Client: What surface of the target does this antibody cover?

Consultant: A mostly helical face of lysozyme, where a strongly charged stretch adjoins a hydrophobic patch. Every effect on binding here, like every structure, is inferred by computation and has not been measured.

Client: These are the starting sequences, each chain numbered sequentially.

Target: MADAGMDVLRLAGEVLRDTDDAAAAAHRFEALASWVFNLGATNLSSSTMLKRIKEKRWEDAAREMLRWDKATVDGVKKTLPGLTKRRQSEAHYFLTGEVVIF

Antibody Fv: VH: QVQLQQSGPELEKPGASVKISCKASGYTDTYNYMNWVKQSHGKSLEWIGLIWYEINYTSYNQKFRGKATLTVDKSSSTAYMDLLSLTSEDSAVYFCARIDPDTAILAYWGSGTPVTVSS VL: DIELTQSPAIMSASPGEKVTMTCSASSSILSVHWYQQKSGTSPKRWIYDTSNLASGVPGRFSGSGSGNSYSLTISSVEAEDDATYYCQQKSQKPYTFGSGTKVEIK

Folding the sequences together gives this model.
Amino acid sequence: MADAGMDVLRLAGEVLRDTDDAAAAAHRFEALASWVFNLGATNLSSSTMLKRIKEKRWEDAAREMLRWDKATVDGVKKTLPGLTKRRQSEAHYFLTGEVVIF
Amino acid sequence: QVQLQQSGPELEKPGASVKISCKASGYTDTYNYMNWVKQSHGKSLEWIGLIWYEINYTSYNQKFRGKATLTVDKSSSTAYMDLLSLTSEDSAVYFCARIDPDTAILAYWGSGTPVTVSS
Amino acid sequence: DIELTQSPAIMSASPGEKVTMTCSASSSILSVHWYQQKSGTSPKRWIYDTSNLASGVPGRFSGSGSGNSYSLTISSVEAEDDATYYCQQKSQKPYTFGSGTKVEIK
Repeated sequence: MADAGMDVLRLAGEVLRDTDDAAAAAHRFEALASWVFNLGATNLSSSTMLKRIKEKRWEDAAREMLRWDKATVDGVKKTLPGLTKRRQSEAHYFLTGEVVIF
Repeated sequence: QVQLQQSGPELEKPGASVKISCKASGYTDTYNYMNWVKQSHGKSLEWIGLIWYEINYTSYNQKFRGKATLTVDKSSSTAYMDLLSLTSEDSAVYFCARIDPDTAILAYWGSGTPVTVSS
Repeated sequence: DIELTQSPAIMSASPGEKVTMTCSASSSILSVHWYQQKSGTSPKRWIYDTSNLASGVPGRFSGSGSGNSYSLTISSVEAEDDATYYCQQKSQKPYTFGSGTKVEIK
């Protein structure tokens, strides 16, 4: 988690801190750190999600988070319901700072 | 492709309430939220807010808090907007709209629901 | 709220003319999006992220700008371009639309 947090700060820290809403900055950071811990910084660095974050298009960034709900099963990339629910909780937290389990 | 079918014109008196529907059909993206936009006659467009059923999230333009309430009936694929305590300033055409997934701009628009408030 | 002021509010053009309209933001924004709306119809996506044409938009349209100042240009107007064009910002909530530029083709 600490390494994931450092990666988020490196990639998005400037835009995340560029706000008067410290609570929003905190829960956006925490959601991104959780996402990066699960999916890796390389996936964030080249993603449309990071583009949306840098544009401060928060709902659109959250939408990109949701797209990362697949895993390779027997050599085939498939949507996994458990990953979908995790992404939904992360997207909700990213936008609101509230934990909701889906 | 995606079609948004809105309920028909409304004529109401000041102080009344109205509920506008927006039914989605065709392609339905489960990760797409519904926007609502007001257009007063001869005036620009105003973003009212959005509702995102799949992640239990609603965001309002502060100007419309207390005026508009957004809900979704998932079983019928229908979004709703309630307008409360109508005044003549609420007379407008109201659009529902969804983004294009790839560009994230408003791409799929309903035909609009005219609301006229008169005494 | 970020106010988007479009100029001119109304313009007339003859077929073949070059037309430029502007969208000025009350504070710096990251990009604008443009919509075309014909009388009695819903808005249509037109230009996104300042300069990218939406699918089906004729190549005579272009967008440019940064910061507080953005523009939409039609290199050689055609009769079908008779419409109102709105810019939009999504850089800061509430998301806002510009005042509109109505283009009338003679």

How do they meet?

Consultant: Heavy-chain Trp52, Ile55 and Tyr57 cover the patch around the target's Leu66, Ala91 and Leu95, while both chains engage its charged Arg57, Glu59, Asp60 and Arg63. I give antibody residues with their chain; the others are the target's. Each mutant is compared with the template, the best design so far.

Client: What happens with heavy-chain tyrosine 31 to valine, light-chain leucine 30 to isoleucine and light-chain aspartate 49 to arginine?

Consultant: Predicted affinity is far lower, and no reliable pose emerges. Heavy-chain Tyr31 contacts Leu66 and Asp69 in the template, and light-chain Leu30 touches Glu55. Light-chain Asp49 pairs with Lys51 and Arg57, so arginine there could be repelled, although no substitution is isolated.

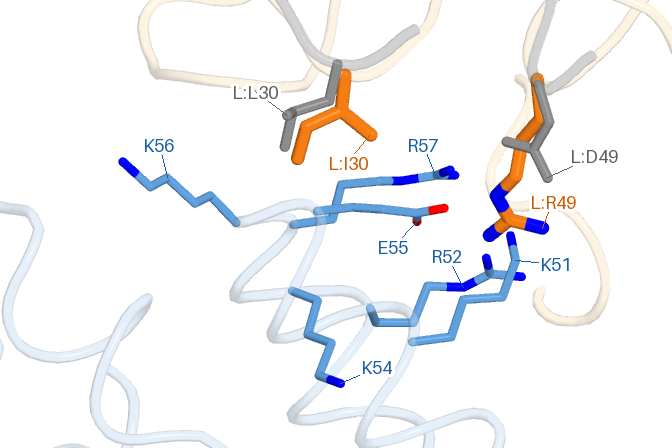
Light-chain aspartate 49 to arginine and leucine 30 to isoleucine, overlaid on the template pose near Lys51, Glu55 and Arg57, with old side chains gray, new ones orange and target residues blue. Throughout, dashed lines are the polar contacts of just the one model drawn; some don't hold up in repeat predictions, and the text doesn't count them.

Client: And heavy-chain glutamate 54 to aspartate?

Consultant: Predicted affinity is essentially unchanged. Both residues hydrogen-bond to Gln88 through their backbone, which probably makes side-chain length unimportant.

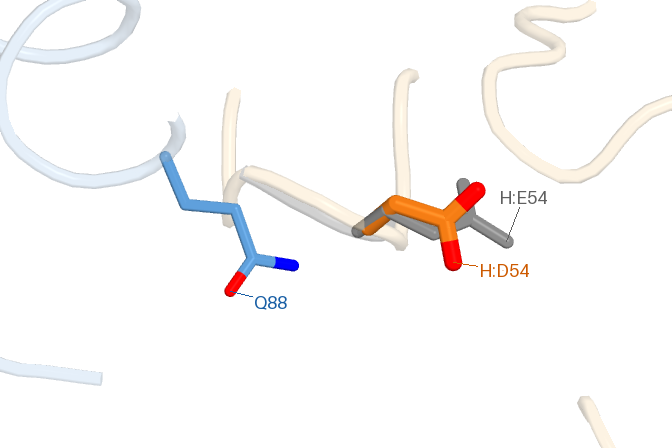
Heavy-chain glutamate 54 to aspartate, beside Gln88.

Client: What about heavy-chain isoleucine 55 to glutamine with asparagine 56 to aspartate?

Consultant: This pair is expected to reduce affinity. The glutamine gains hydrogen bonds to Gln88 but gives up packing on Ala91. The aspartate loses the asparagine's backbone bond to His92 and its contact with Phe102. Added polarity may suit this hydrophobic edge poorly.

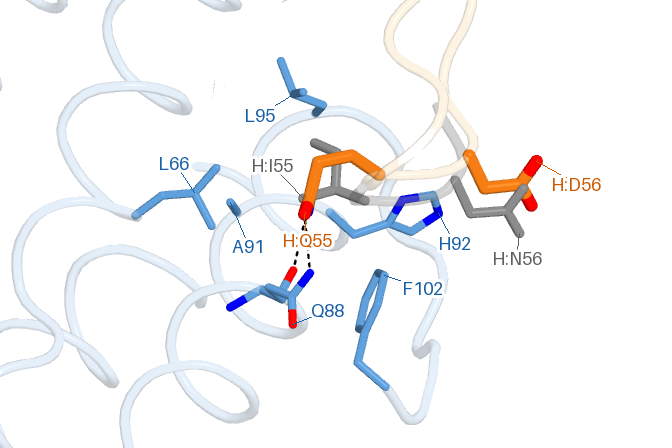
Heavy-chain isoleucine 55 to glutamine and asparagine 56 to aspartate, near Gln88, His92 and Phe102.

Client: How does heavy-chain serine 59 to glutamate fare?

Consultant: It comes out behind in the prediction. The serine only grazes the target's Glu59, whereas glutamate puts a negative charge beside it, so repulsion is the likely cause. Light-chain Asp49 also loses its salt bridge to Lys51.

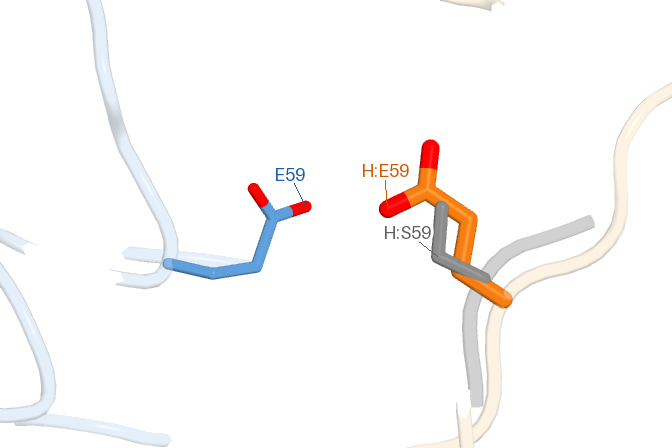
Heavy-chain serine 59 to glutamate, beside the target's Glu59.

Client: Suppose we combine heavy-chain asparagine 56 to leucine, heavy-chain alanine 104 to arginine and light-chain histidine 33 to alanine.

Consultant: That mutant is a poorer predicted binder. The leucine preserves the contacts with His92 and Phe102, and the histidine was only brushing Arg57. The new arginine, however, loses the alanine's backbone bond to Arg57 and crowds both Arg52 and Arg57 with positive charge, making it the main suspect.

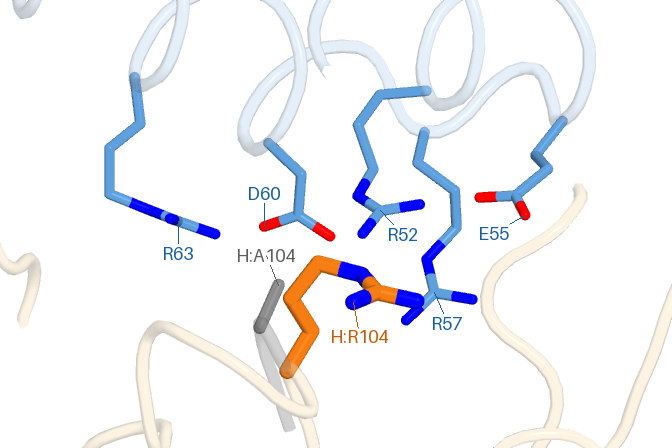
Heavy-chain alanine 104 to arginine, near Arg52, Arg57 and Asp60.

Client: Heavy-chain tyrosine 33 to tryptophan, with isoleucine 55 to threonine?

Consultant: The prediction stays about level. The tryptophan trades a hydrogen bond to Asp60 for packing on Arg63 and Leu66. The threonine sits against His92 and Phe102, while heavy-chain Trp52 shifts toward Gln88 and Ala91, which the isoleucine had covered. The rearrangements may offset each other.

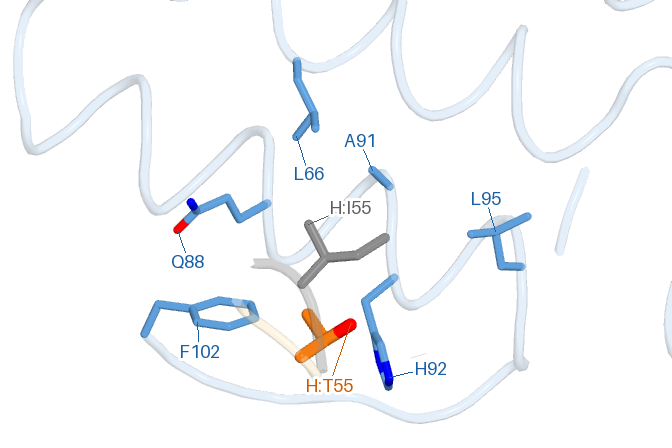
Heavy-chain isoleucine 55 to threonine, near Ala91, His92 and Phe102.

Client: What of heavy-chain tryptophan 52 to glutamine and light-chain leucine 30 to proline?

Consultant: Predicted affinity hardly moves. The proline keeps the contact with Glu55, but the glutamine abandons the tryptophan's broad packing from Glu59 to Leu95. New hydrogen bonds from heavy-chain Tyr33 and Ser59 to Glu59 might compensate, though the contacts don't fully explain the tolerance.

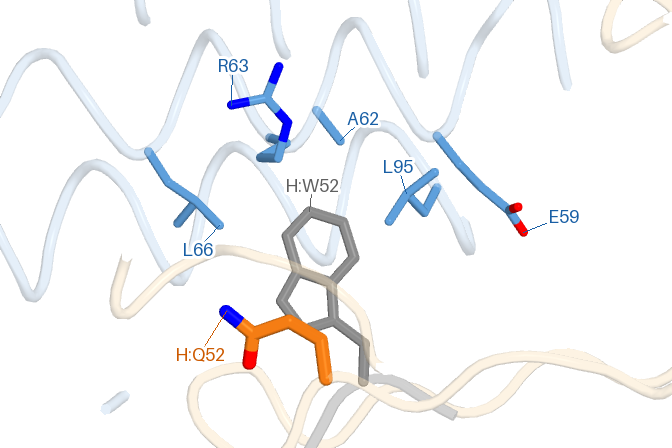
Heavy-chain tryptophan 52 to glutamine, near Arg63, Leu66 and Leu95.

Client: And heavy-chain tyrosine 31 to serine?

Consultant: It is a comparable predicted binder. Packing on Leu66 and the hydrogen bond to Asp69 disappear, and the serine merely skims Arg63. The ring seems dispensable in this template.

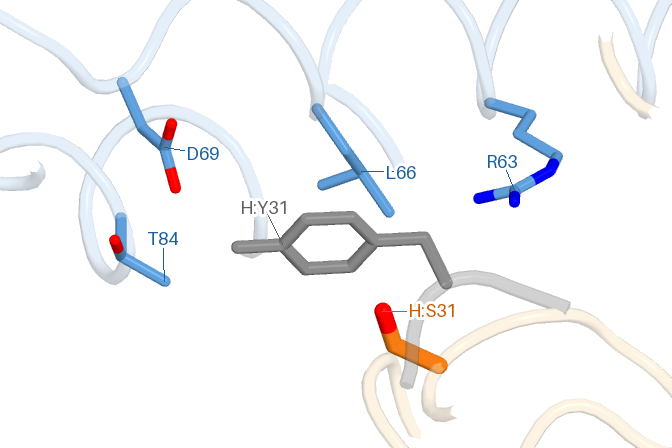
Heavy-chain tyrosine 31 to serine, near Arg63, Leu66 and Asp69.

Client: What if heavy-chain tyrosine 31 to serine comes with tryptophan 52 to asparagine?

Consultant: The mutant falls far behind in the prediction, with no dependable pose. Serine alone is tolerated, so the asparagine or the combination is responsible. Both original rings touch Leu66, and perhaps the interface can spare either but not both.

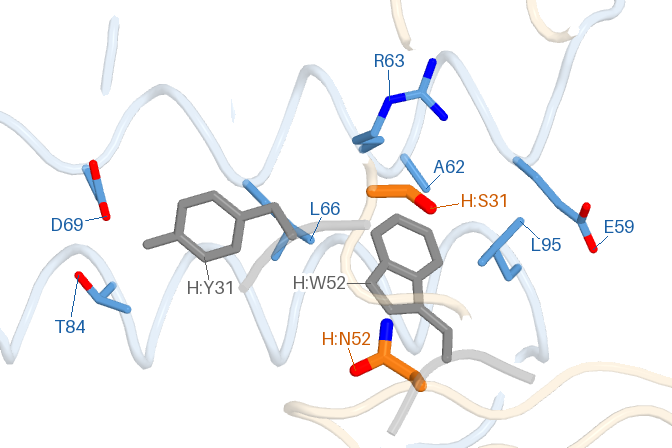
Heavy-chain tyrosine 31 to serine and tryptophan 52 to asparagine, around Arg63, Leu66 and Asp69.

Client: How about heavy-chain leucine 50 to glutamate with light-chain lysine 90 to serine?

Consultant: Predicted affinity is lower. The glutamate swaps packing on Glu59 for a salt bridge to Arg63, but the serine forfeits the lysine's bridge to Asp60, and heavy-chain Tyr33 lets go of Glu59 and Asp60. The weaker hold on those acids plausibly outweighs the gain.

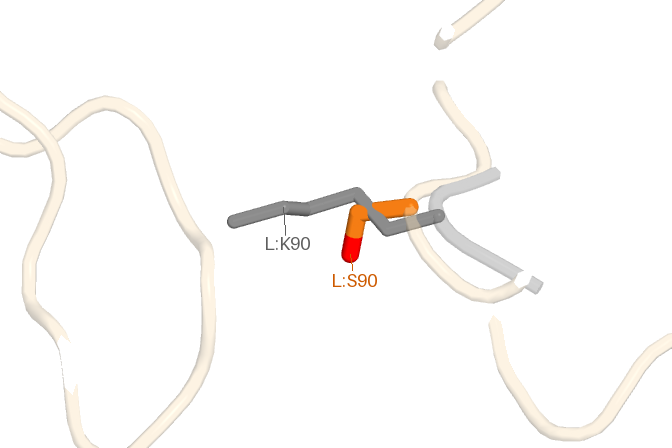
Light-chain lysine 90 to serine, with the old binder overlaid on the new pose and no target residue near enough to draw.

Client: What does heavy-chain asparagine 32 to aspartate do?

Consultant: It is expected to enhance affinity, and this mutant becomes the template. The asparagine scarcely reaches Arg63, whereas aspartate forms a salt bridge with it. Since the shape is nearly identical, the complementary charge is the likely reason.

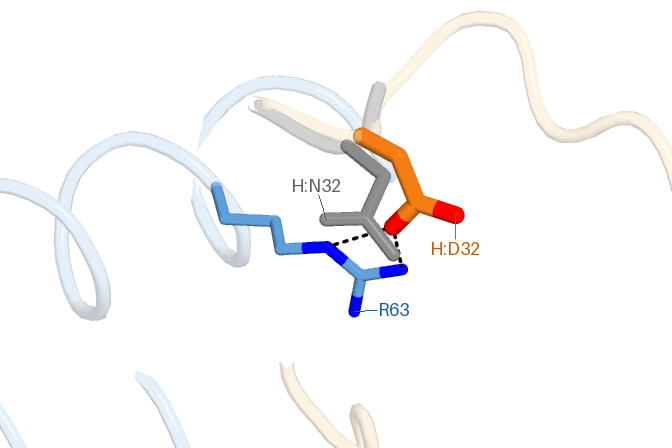
Heavy-chain asparagine 32 to aspartate, beside Arg63.

Client: Heavy-chain tyrosine 33 to lysine, together with isoleucine 55 to alanine?

Consultant: Predicted affinity drops sharply, and the pose is uncertain. The tyrosine rests on Glu59 and bonds to Asp60, while the isoleucine covers Leu66 and Ala91. Lysine might suit the acids, but losing the ring and the branched side chain together may remove too much packing.

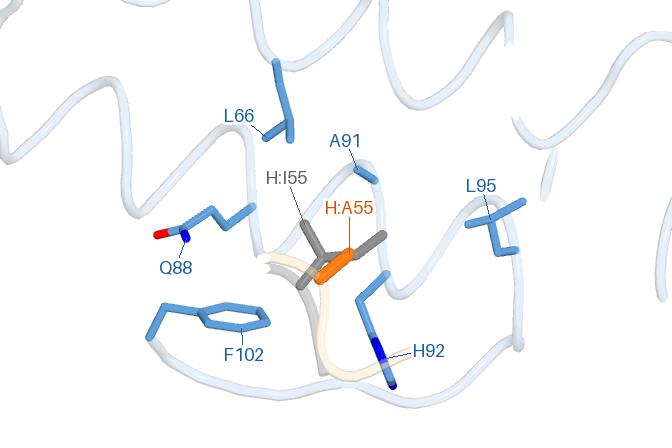
Heavy-chain isoleucine 55 to alanine, near Leu66, Gln88 and Ala91.

Client: And heavy-chain tryptophan 52 to phenylalanine with asparagine 56 to arginine?

Consultant: The pair comes out ahead in the prediction and joins Asp32 in the heavy-chain template. The smaller ring keeps Glu59, Arg63, Leu66 and Leu95, while the arginine makes only glancing contact with His92 and Phe102. Elsewhere, heavy-chain Asp29 gains a salt bridge to Arg67 and heavy-chain Tyr33 packs against Asp60. The loops may settle better, but neither substitution can be credited alone.

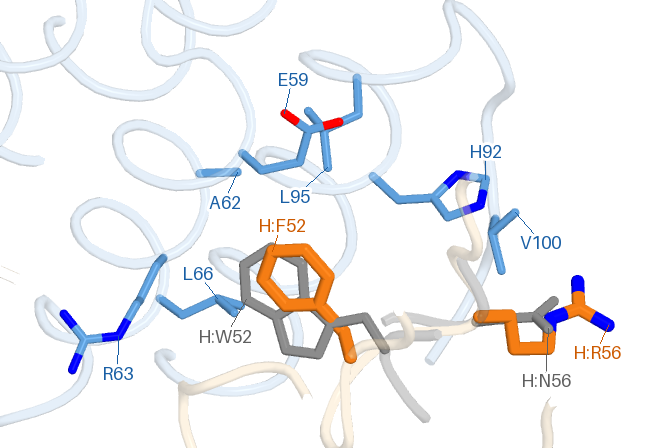
Heavy-chain tryptophan 52 to phenylalanine and asparagine 56 to arginine, near Arg63, Leu66, His92 and Leu95.

Client: What about light-chain lysine 93 to tyrosine?

Consultant: This is a much poorer predicted binder. A salt bridge to Glu59 gives way to a hydrogen bond and packing, and heavy-chain Tyr57 loses its own packing on Glu59. The ring may crowd this spot while giving up the charge pairing, though the contacts only partly explain so large a drop.

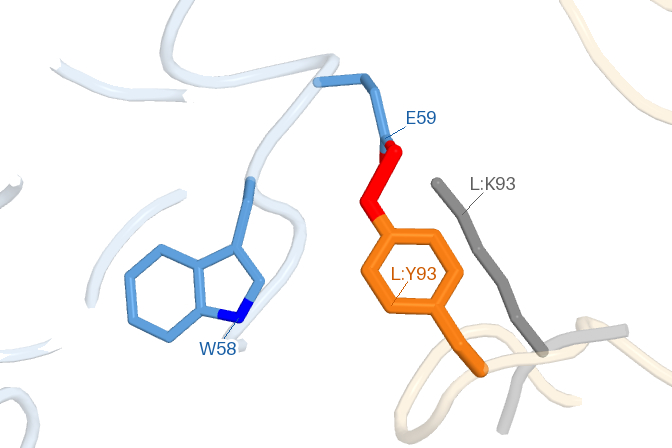
Light-chain lysine 93 to tyrosine, beside Trp58 and Glu59.

Client: Consider heavy-chain tyrosine 31 to leucine, heavy-chain glutamate 54 to aspartate and light-chain leucine 30 to alanine.

Consultant: Predicted affinity remains similar. The new leucine keeps Leu66 but drops the tyrosine's hydrogen bonds to Asp69 and Lys70. The aspartate retains the backbone bond to Gln88, and the alanine picks up Glu55. Backbone bonds gained between heavy-chain Thr103 and Ala104 and the target's Arg57 may balance the losses.

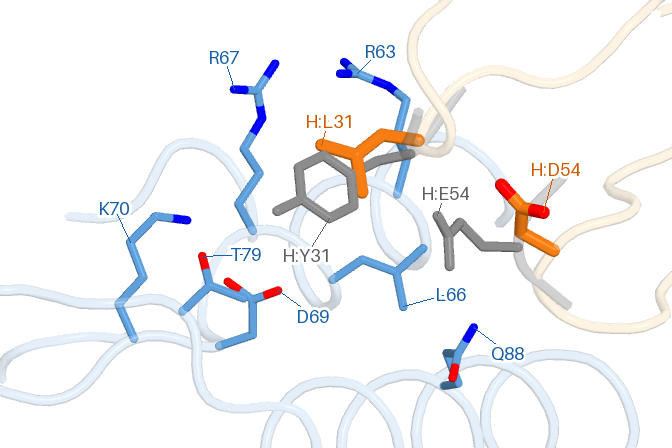
Heavy-chain tyrosine 31 to leucine and glutamate 54 to aspartate, near Leu66, Asp69, Lys70 and Gln88.

Client: And heavy-chain tyrosine 31 to glutamate, phenylalanine 52 to leucine and isoleucine 55 to valine?

Consultant: Together they are expected to reduce affinity. The valine still packs on Leu66 and Ala91, but the glutamate makes no lasting contact and the leucine only skims the surface the phenylalanine covered. Salt bridges from heavy-chain Asp29 to Arg67 and heavy-chain Asp32 to Arg63 also vanish. Removing both rings again seems costly.

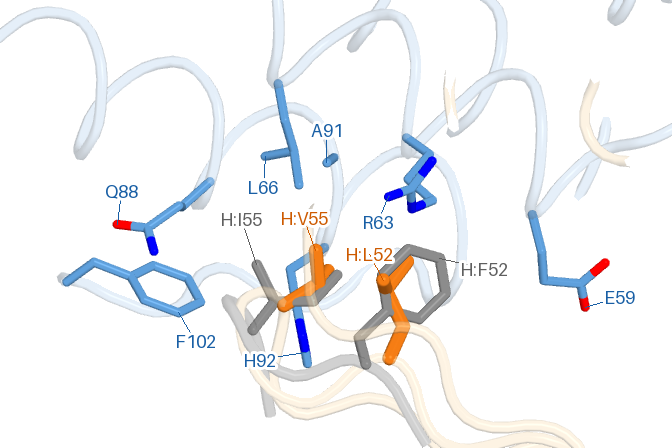
Heavy-chain phenylalanine 52 to leucine and isoleucine 55 to valine, near Arg63, Leu66 and Ala91.

Client: What about heavy-chain tyrosine 57 to histidine, heavy-chain isoleucine 99 to glycine and light-chain lysine 93 to threonine?

Consultant: Predicted affinity is higher, and all three enter the template. The histidine keeps Leu95 but releases Glu59 and Thr96, the threonine gives up the salt bridge to Glu59, and the glycine replaces a side chain that made little contact. Meanwhile heavy-chain Ser59 bonds to Glu59, and heavy-chain Tyr33 and the heavy-chain Asp100 backbone engage Arg63. Smaller residues may let their neighbors fit better, though none is isolated. Lost charge alone therefore seems unlikely to explain the earlier result with light-chain Tyr93.

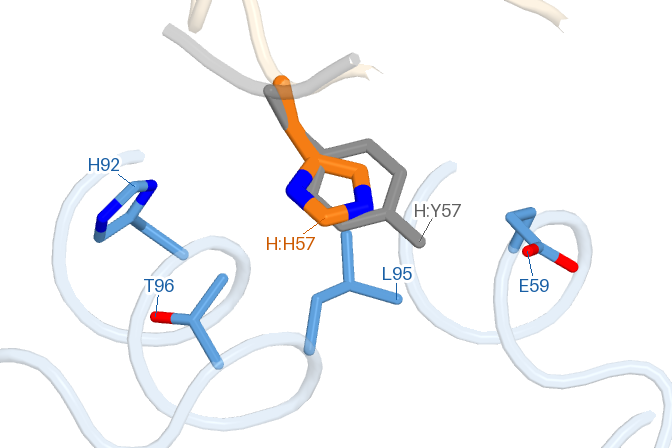
Heavy-chain tyrosine 57 to histidine, near Glu59, Leu95 and Thr96.

Client: Which design is best overall?

Consultant: That last mutant, a far better predicted binder than the start, with a confidently modelled interface. It carries heavy-chain Asp32, Phe52, Arg56, His57 and Gly99, plus light-chain Thr93.

Final design: VH: QVQLQQSGPELEKPGASVKISCKASGYTDTYDYMNWVKQSHGKSLEWIGLIFYEIRHTSYNQKFRGKATLTVDKSSSTAYMDLLSLTSEDSAVYFCARGDPDTAILAYWGSGTPVTVSS VL: DIELTQSPAIMSASPGEKVTMTCSASSSILSVHWYQQKSGTSPKRWIYDTSNLASGVPGRFSGSGSGNSYSLTISSVEAEDDATYYCQQKSQTPYTFGSGTKVEIK

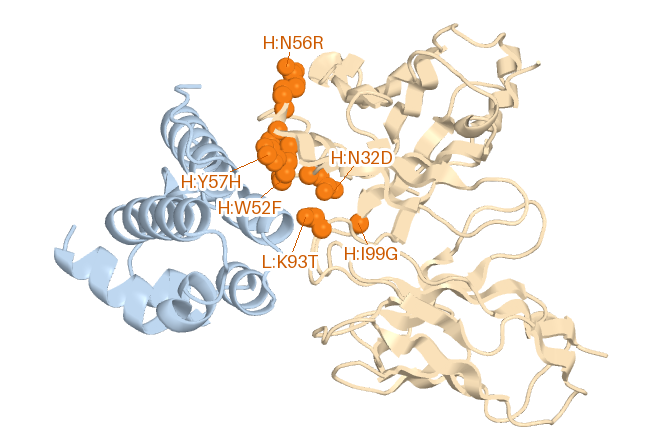
The final complex, with the target pale blue, the binder pale orange and side chains that differ from the start as orange spheres.

Client: So what does this target want from a binder?

Consultant: The predictions favor acids facing its arginines. Heavy-chain Asp32 against Arg63 is the clearest case, being the only gain traced to a single substitution. Heavy-chain Asp29 pairs with Arg67, and light-chain Asp49 with Arg57. The target's Glu59 and Asp60 are well served by heavy-chain Tyr33 and Ser59 and light-chain Lys90 and Tyr95.

Over Leu66 and Leu95 they favor aromatic cover, with heavy-chain Phe52 supported by Tyr31 and His57, and a hydrophobic heavy-chain Ile55 alongside. Heavy-chain position 54 accepts either acid, and light-chain position 30 looks permissive.

They disfavor an acid at heavy-chain position 59 and a tyrosine at light-chain position 93. On weaker evidence from combined substitutions, they also disfavor arginine near the target's Arg52 and Arg57, and removing the rings at heavy-chain positions 31 and 52 together.